# Building a nanobody against a Bacteroidota cupin domain protein

The target is a cupin domain-containing protein from Bacteroidota, and cupins are known for their compact beta-barrel fold. The binder is a nanobody of 124 residues. All structures and outcomes described here are computed, not measured, so whether any of these designs really binds is unknown.

Target sequence: MSTNLRDYITSSELEDWKPLIEDGINTHGIFVKVLRYDNAIKRAVTFLLKFEAGASYPYHNHPAGEEAFVMDGEVYFNEQKLRKGDYLYTPPTFKHSVKTDTGCVILFIVPQEVEIL

Starting nanobody sequence: QVQLQESGGGLVQAGGSLRLSCAASGRTFSNYIMGWFRQAPGKEREFVAAVTASGDSTYYADSVKGRFTISRDNAKNTVFLQMNSLKPEDTAVYYCAGVDSSRPFGLLEYDAYWGKGTQVTVSS

Computed backbone of the complex, before any changes:
Amino acid sequence: MSTNLRDYITSSELEDWKPLIEDGINTHGIFVKVLRYDNAIKRAVTFLLKFEAGASYPYHNHPAGEEAFVMDGEVYFNEQKLRKGDYLYTPPTFKHSVKTDTGCVILFIVPQEVEIL
Amino acid sequence: QVQLQESGGGLVQAGGSLRLSCAASGRTFSNYIMGWFRQAPGKEREFVAAVTASGDSTYYADSVKGRFTISRDNAKNTVFLQMNSLKPEDTAVYYCAGVDSSRPFGLLEYDAYWGKGTQVTVSS
């Protein structure tokens, strides 16, 4: 395990946005930057999502919960509007969808795979 | 165990066309999301195009939209990138990548099998 702090720093401004691509759902207009990838479980655990205006992610569940922090713009989780600076924790089994009218950037921490409903 | 092999690169004049192919061996890629990335000297590898396992959706970087077309032929276990109206800034090594679509939130950059790359050079 490295004792060099720089080995644990990720500068999101130096990363490029990549399209989020998933079979079976429409993810056009959603882009991802991975901040932490856990190689032991082969998962991006901490990441940014950018939603272009009008983009959405369908109704789903996070079996181990989800943390979200709105970094920019405005977004609906179900019918609840969140904006820059708002934090959301959804406990395991709490189901929601995500949509934005005007676009947003959100920090996510998701310890387990999402379950599309 | 899984190998991806690109072909079809070469030297072409600006405004010309090339068609890249990516053949998979060692397993059938019919349930893989497949994509193309490129890396120019001194630059970060960048996303170019992707196609879903079903073939129903395609994704393109803004810099190539309208000029490049990704397609797949599952019977041949092959993915293609048709590159039209080529520009000198398209010069790069082009890499094929594939990620298993049965894994939710699969990331081409982190979870993919990668090819060895093929050089595309566009002269002015």

Residues are numbered sequentially along each chain, so nanobody positions do not follow an antibody numbering scheme. In the starting model, the nanobody sits over the target loop running from Lys18 to His28 and the neighbouring strands around Tyr37, Lys42 and Phe47. The binder's Ile33 (CDR1) and Phe47 (framework) rest on the target's Ile21. In CDR2, Tyr59 covers Pro19, Ile21 and His28 and hydrogen-bonds to Thr27, while the backbones of Ala53 and Thr58 hydrogen-bond to Asp23 and His28. CDR3 does the rest: Ser101 lies against Asp23, Arg103 hydrogen-bonds to the backbone of Lys42, Pro104 touches Glu113, Phe105 sits on Leu20 and Phe47, Glu109 forms a salt bridge with Lys18, and Tyr110 meets Val34 and Tyr37. This design is the first baseline.

1. Round 1 makes the edits p.Thr52Ser + p.Thr58Ile + p.Phe105Tyr. Predicted affinity falls a long way, and the baseline stays. In the baseline, the binder's Thr52 only grazes the loop at Ile21 to Asp23, Thr58 uses its backbone to hydrogen-bond to His28, and Phe105 sits on Leu20 and Phe47. The model finds no reliable placement for the variant, so there are no new contacts to compare. Tyrosine's added hydroxyl may suit the nonpolar surface under position 105 poorly, but the three edits cannot be separated.

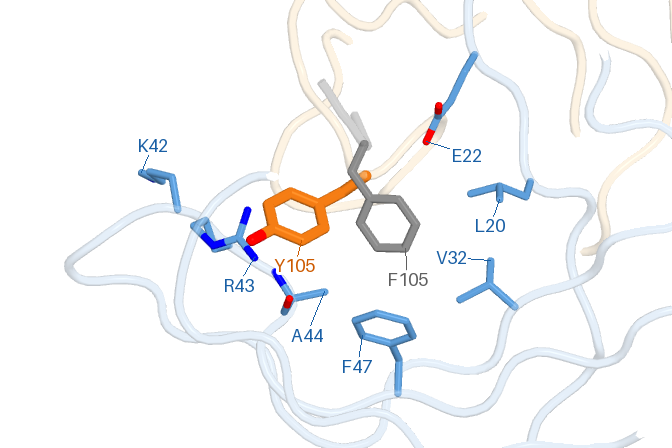
Close-up of p.Phe105Tyr laid onto the earlier design's pose, near target residues Leu20, Phe47 and Ala44, with the old side chain gray, the new one orange and the target blue. Only one of the repeated predictions is pictured each time, with dashes for its possible hydrogen bonds; a bond that most other predictions lack is treated as absent in the text.

2. Round 2 carries p.Tyr59Lys + p.Ser101Asp. It is far inferior by the score, so the baseline is unchanged. Tyr59 had covered Pro19, Ile21 and His28 and hydrogen-bonded to Thr27; Ser101 had rested on Asp23. The variant has no dependable pose. A plausible reason is charge: an aspartate at 101 would face the target's own Asp23. The lysine at 59 also gives up an aromatic ring, and the pair cannot be untangled.

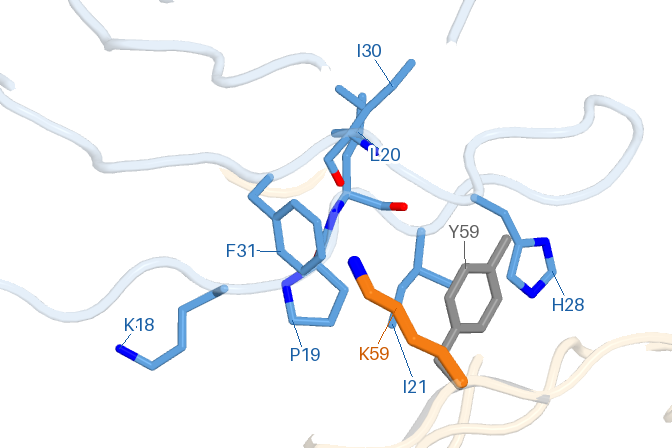
Close-up of p.Tyr59Lys laid onto the earlier design's pose, near target residues Pro19, Ile21 and His28.

3. The edits in round 3 are p.Ser101His + p.Tyr110Phe. Together they are predicted to diminish binding, and the baseline holds. His101 still lies against the target's Asp23, as Ser101 did. Phe110, however, loses the steady contact that Tyr110 had with Val34 and Tyr37, and the binder's Phe47 lets go of Lys18. The lost contacts fit the fall, though they don't show which edit is responsible.

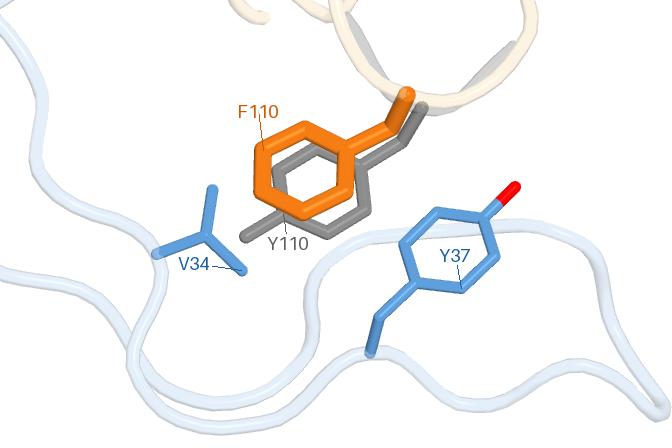
Close-up of p.Tyr110Phe, near target residues Val34 and Tyr37.

4. Round 4 tests p.Phe105Arg + p.Tyr110Asp. By the score the variant is far inferior, and it is not carried forward. Phe105 had sat on Leu20 and Phe47, and Tyr110 on Val34 and Tyr37. No trustworthy pose emerges for the variant. Both edits replace an aromatic ring with a charge beside largely nonpolar target residues, which probably costs more than it returns.

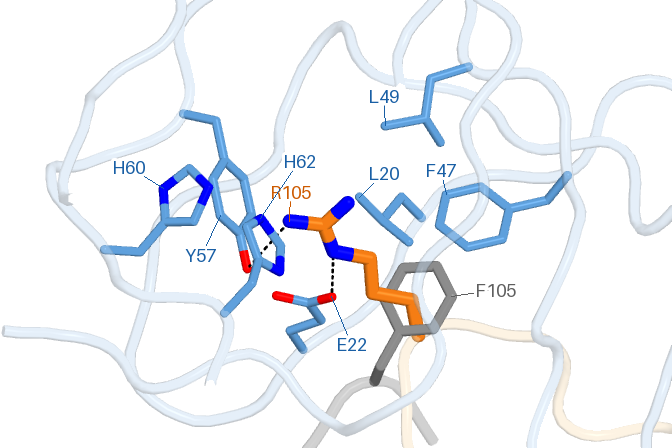
Close-up of p.Phe105Arg, near target residues Leu20, Phe47 and Leu49.

5. Round 5 has a single edit, p.Thr58Asp. Predicted affinity holds about level, and the baseline stays as it was. The hydrogen bond to the target's His28 comes from the backbone of residue 58, and it survives the swap. That probably explains why the new side chain matters so little. The one other change is that the binder's Arg103 now lies close to Arg43, a like charge.

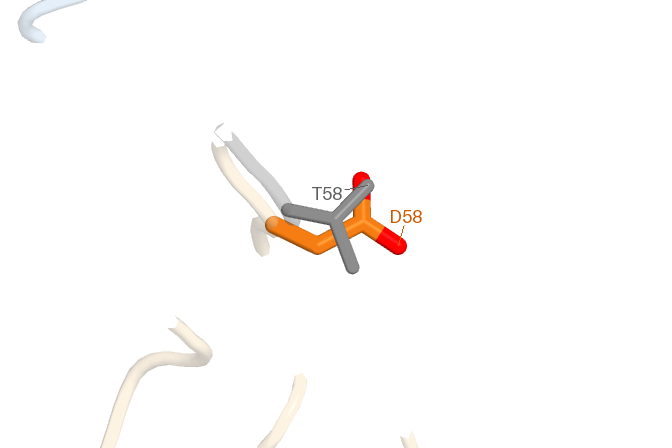
Close-up of p.Thr58Asp, with no target residue close enough to be drawn.

6. In round 6 the edits are p.Ser54Asp + p.Tyr59Arg + p.Ser101Arg. Predicted affinity drops steeply, leaving the baseline in place. Before the change, Ser54 brushed Asp23, Ser101 rested on the same residue, and Tyr59 covered Pro19, Ile21 and His28 while hydrogen-bonding to Thr27. The variant cannot be placed with confidence. Arginine at 59 swaps an aromatic ring for a flexible charged chain, a likely handicap over Pro19 and Ile21, but the blame can't be assigned among three edits.

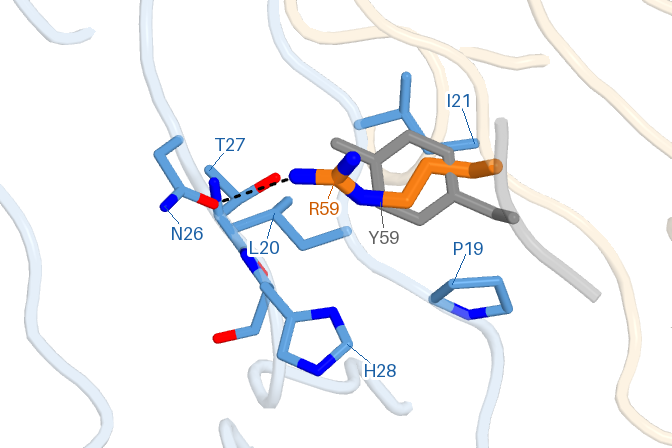
Close-up of p.Tyr59Arg, near target residues Pro19, Ile21, Thr27 and His28.

7. Round 7 brings p.Arg103Lys + p.Pro104Lys + p.Phe105Leu. The set is predicted to boost binding and becomes the new baseline. Lys103 keeps the hydrogen bond to the backbone of Lys42. Lys104 reaches Glu22, Glu113 and Val114, where Pro104 had touched only Glu113. Leu105 stays on Leu20 and Phe47, and its backbone adds a hydrogen bond to Glu22; the binder's Leu108 also gains Val34. In exchange, the contact of the binder's Phe47 with Lys18 and the salt bridge from Glu109 to Lys18 are lost. A positive chain near two glutamates is a reasonable part of the gain, though the three edits share the credit.

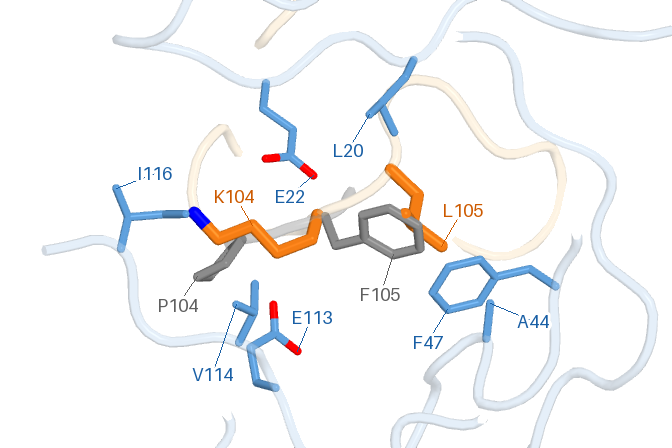
Close-up of p.Phe105Leu and p.Pro104Lys, near target residues Leu20, Glu22, Phe47, Glu113 and Val114.

8. Round 8 combines p.Tyr59Trp + p.Ser101Lys. The variant is superior by the score and is carried forward as the baseline. Trp59 covers Pro19 as well as Ile21 and His28, giving up Tyr59's hydrogen bond to Thr27. Lys101 stays against Asp23, now with an opposite charge, and Ile33 reaches Asp23 too. The binder's Phe37 leaves Lys18, and the backbone of Ser54 loses its hydrogen bond to Asp23. The larger ring and the favorable charge may both help, but this round does not tell them apart.

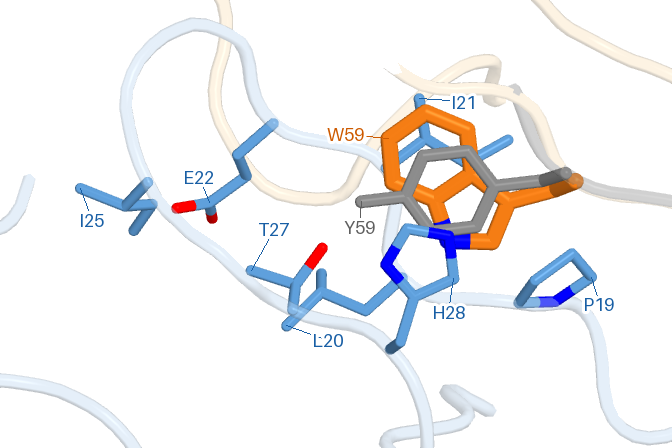
Close-up of p.Tyr59Trp, near target residues Pro19, Ile21, Thr27 and His28.

9. The edits of round 9 are p.Thr58His + p.Trp59Ile + p.Leu105Phe. Their combined effect is a large fall in predicted affinity, and the baseline remains. Trp59 had covered Pro19, Ile21 and His28, while Leu105 had sat on Leu20, Ala44 and Phe47 with its backbone bonded to Glu22. The model no longer settles on a pose. Isoleucine offers less surface than tryptophan, which may contribute, but nothing here isolates it.

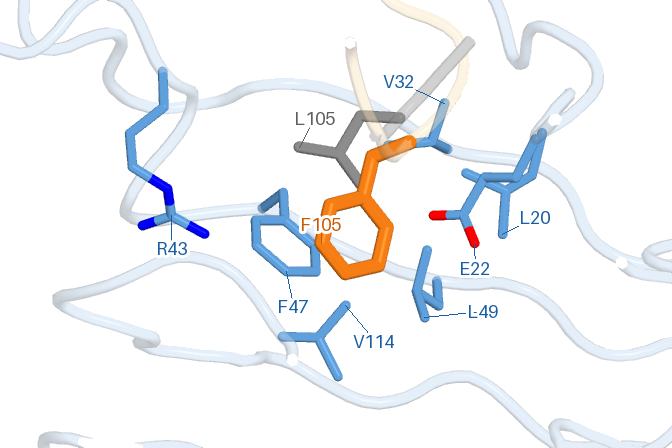
Close-up of p.Leu105Phe, near target residues Leu20, Glu22, Val32 and Phe47.

10. Round 10 introduces p.Ala50Met + p.Thr58Tyr. It is predicted to diminish binding severely, and the baseline is kept. The listed contacts do not explain this. Met50 still rests on Ile21 as Ala50 did, the backbone of Tyr58 still hydrogen-bonds to His28, and the binder's Leu107 even gains Val32.

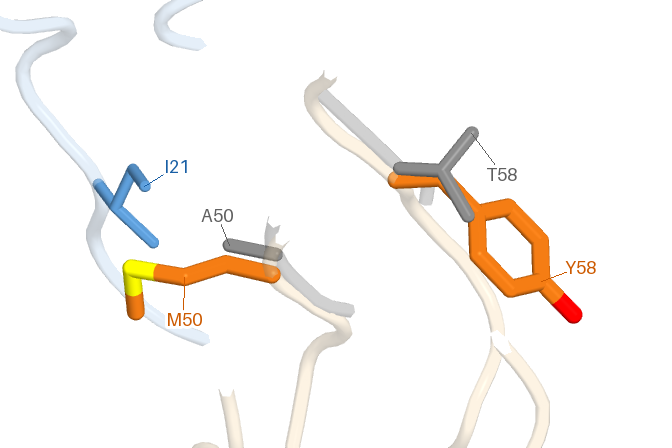
Close-up of p.Thr58Tyr and p.Ala50Met, near target residue Ile21.

11. Round 11 pairs p.Ile33Tyr + p.Lys104His. The result is far inferior by the score, so nothing is carried forward. Tyr33 keeps Ile21, Glu22 and Asp23 and adds a hydrogen bond to the backbone of Asp23. His104 does much less than Lys104: it leaves Glu22, Glu113 and Val114 and only skims Arg43. Elsewhere, Lys101 trades its packing on Asp23 for a salt bridge, Asp56 comes near Asp23 with the same charge, Lys103 loses its bond to the backbone of Lys42, and the binder's Phe47 leaves Ile21. These losses likely outweigh the gains.

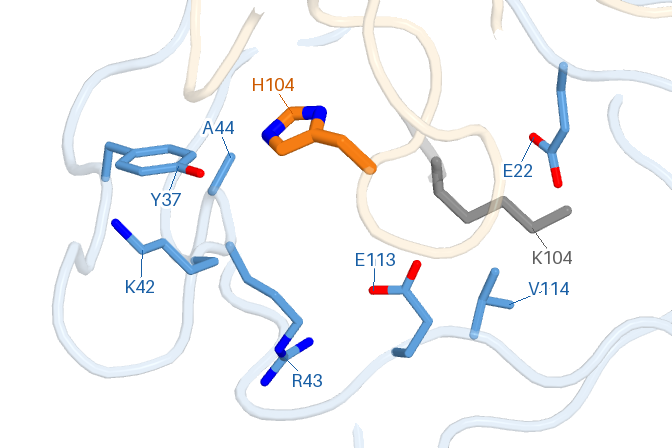
Close-up of p.Lys104His, near target residues Glu22, Arg43, Glu113 and Val114.

12. Round 12 consists of p.Tyr110Ser alone. Predicted affinity barely moves, and the baseline is retained. Ser110 still meets Tyr37 but no longer touches Val34. Most of the tyrosine side chain therefore seems dispensable in this background, which makes the loss of Phe110's contacts in round 3 a weaker explanation for that result.

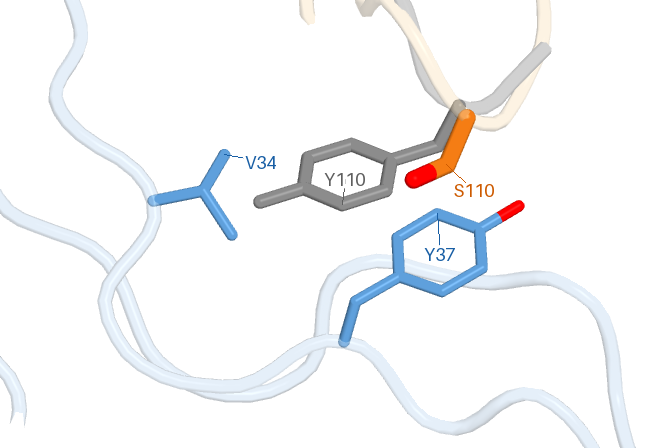
Close-up of p.Tyr110Ser, near target residues Val34 and Tyr37.

13. Round 13 isolates position 59 with p.Trp59Tyr. Predicted affinity falls heavily, and the baseline keeps its tryptophan. Tyr59 regains the hydrogen bond to Thr27 and holds Ile21 and His28, but loses Pro19. The broader nonpolar ring appears to be worth more here than the extra hydrogen bond.

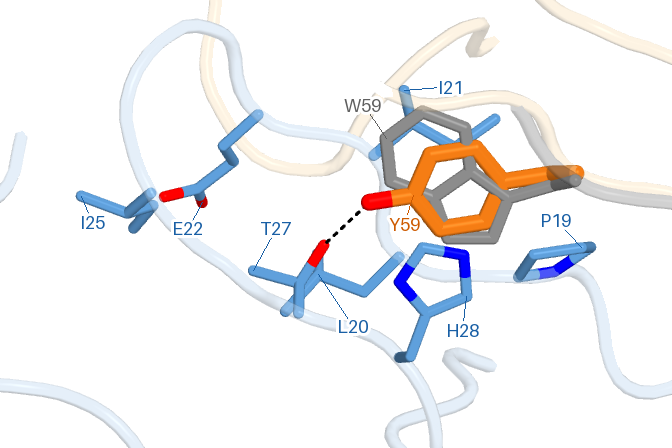
Close-up of p.Trp59Tyr, near target residues Pro19, Ile21, Thr27 and His28.

14. Round 14 groups p.Trp59Tyr + p.Leu105Tyr + p.Gly106Ser. The trio is predicted to weaken binding greatly, and the baseline stands. Tyr59 this time keeps Pro19, Ile21 and His28 and bonds to Thr27. Tyr105 gives up Leu20, Ala44 and the backbone bond to Glu22, holding Phe47 and adding Val114. Ser106 merely grazes Ile21, where Gly106 had a backbone-to-backbone hydrogen bond. Ile33 also leaves Glu22 and Asp23, and Lys104 leaves Glu22. The broad loss of contacts fits the outcome without singling out one edit.

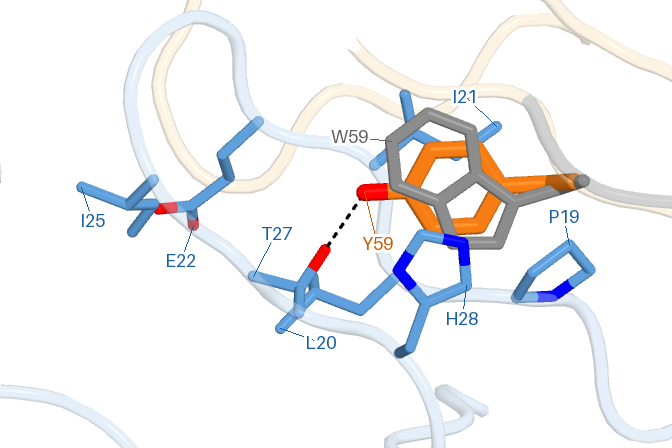
Close-up of p.Trp59Tyr, near target residues Pro19, Ile21, Thr27 and His28.

15. Round 15 changes one residue, p.Lys104Phe. Predicted affinity rises, and the variant becomes the baseline. Phe104 leaves Glu22, Glu113 and Val114 for Arg43, Phe47 and Val110. The binder's Leu107 gains both packing and a backbone-to-backbone hydrogen bond with Ile21, while Leu105's backbone bond to Glu22 is lost. An aromatic side chain probably suits Phe47 and Val110 better than a charged one does.

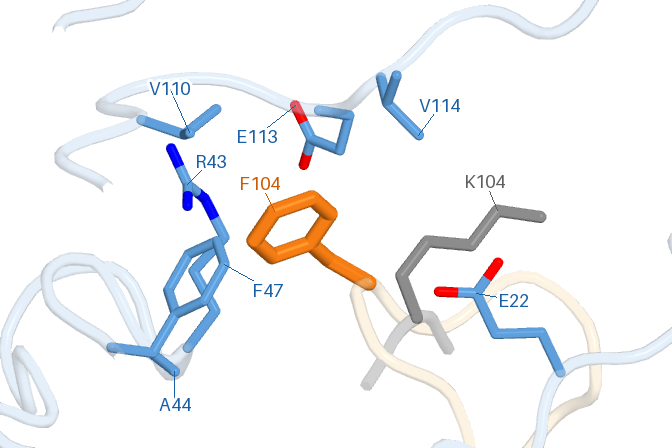
Close-up of p.Lys104Phe, near target residues Arg43, Phe47, Val110 and Glu113.

16. Round 16 applies p.Ile33Phe + p.Phe104Val + p.Tyr110Lys. This set is far inferior by the score, and the baseline does not change. Ile33 had rested on Glu22 and Asp23, Phe104 on Arg43, Phe47 and Val110, and Tyr110 on Val34 and Tyr37. The variant has no confident placement. Valine is smaller than phenylalanine and may fill the space at 104 less well, but the other two edits could matter as much.

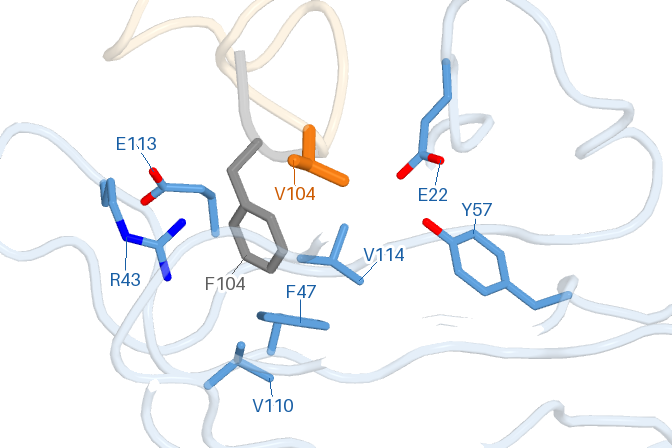
Close-up of p.Phe104Val, near target residues Arg43, Phe47 and Val110.

17. Round 17 revisits position 105 with p.Leu105Phe on its own. Binding is predicted to diminish, and the baseline keeps leucine. Phe105 actually touches more of the target: Leu20, Val32, Ala44, Phe47 and Leu49. Its neighbours pay, however, as Phe104 leaves Phe47 and Leu107 loses both its packing and its backbone bond with Ile21. The larger ring probably crowds the contacts beside it.

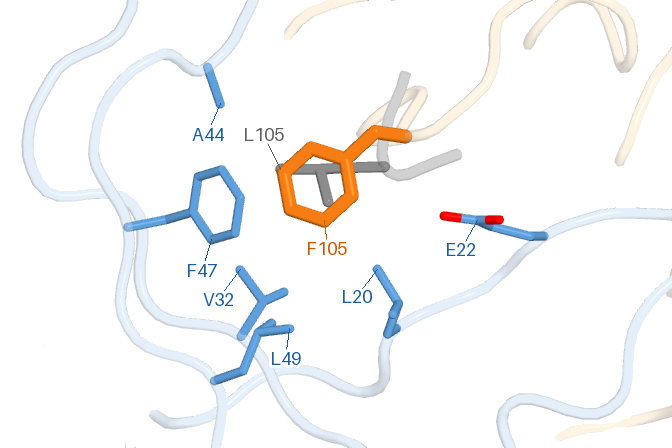
Close-up of p.Leu105Phe, near target residues Leu20, Val32, Ala44, Phe47 and Leu49.

The best design overall is the one from round 15. It differs from the start by p.Tyr59Trp + p.Ser101Lys + p.Arg103Lys + p.Pro104Phe + p.Phe105Leu, and its predicted affinity is far higher.

Final nanobody sequence: QVQLQESGGGLVQAGGSLRLSCAASGRTFSNYIMGWFRQAPGKEREFVAAVTASGDSTWYADSVKGRFTISRDNAKNTVFLQMNSLKPEDTAVYYCAGVDKSKFLGLLEYDAYWGKGTQVTVSS

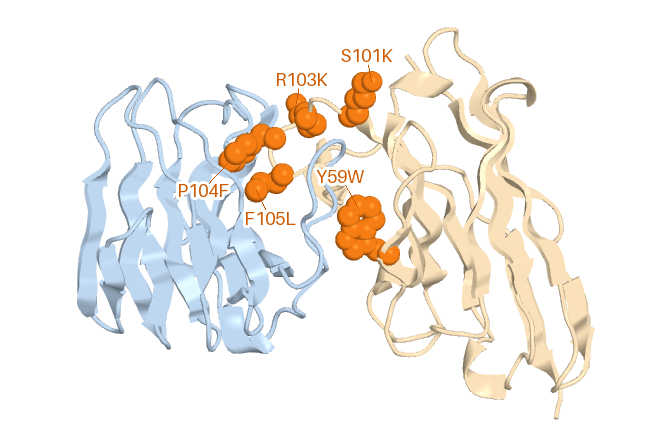
The whole final complex, with the target in pale blue, the binder in pale orange and the side chains that differ from the start as orange spheres.

What this target wants, as far as the predictions show, is a broad nonpolar contact with a few well-placed polar ones. They favor tryptophan at binder position 59, over the target's Pro19, Ile21 and His28; tyrosine alone is clearly poorer there, and lysine, arginine and isoleucine appear only in failed combinations. At 104 they favor phenylalanine against Arg43, Phe47 and Val110, ahead of lysine in a direct swap. At 105 they favor leucine on Leu20 and Phe47, since phenylalanine alone is worse in the final background.

Near Asp23, lysine at 101 is favored, though it arrived together with Trp59. Positive charge is no guarantee, because arginine there was part of a failed set; aspartate is best avoided on charge grounds. Lys103 keeps a useful bond to the backbone of Lys42, but its own value was never isolated.

Other positions count mainly through their backbones. Residue 58 bonds to His28 this way and tolerates aspartate, at least in the starting design, while Leu107 pairs with Ile21. Position 110 accepts serine with little change, but phenylalanine, aspartate and lysine appear only in losing sets. Replacements at Ile33, Ala50 and Gly106 also came only in losing company, so keeping the original residues is the cautious choice. Above all, the predictions favor checking what a larger side chain does to its neighbours: more contact at one position can cost more at the next.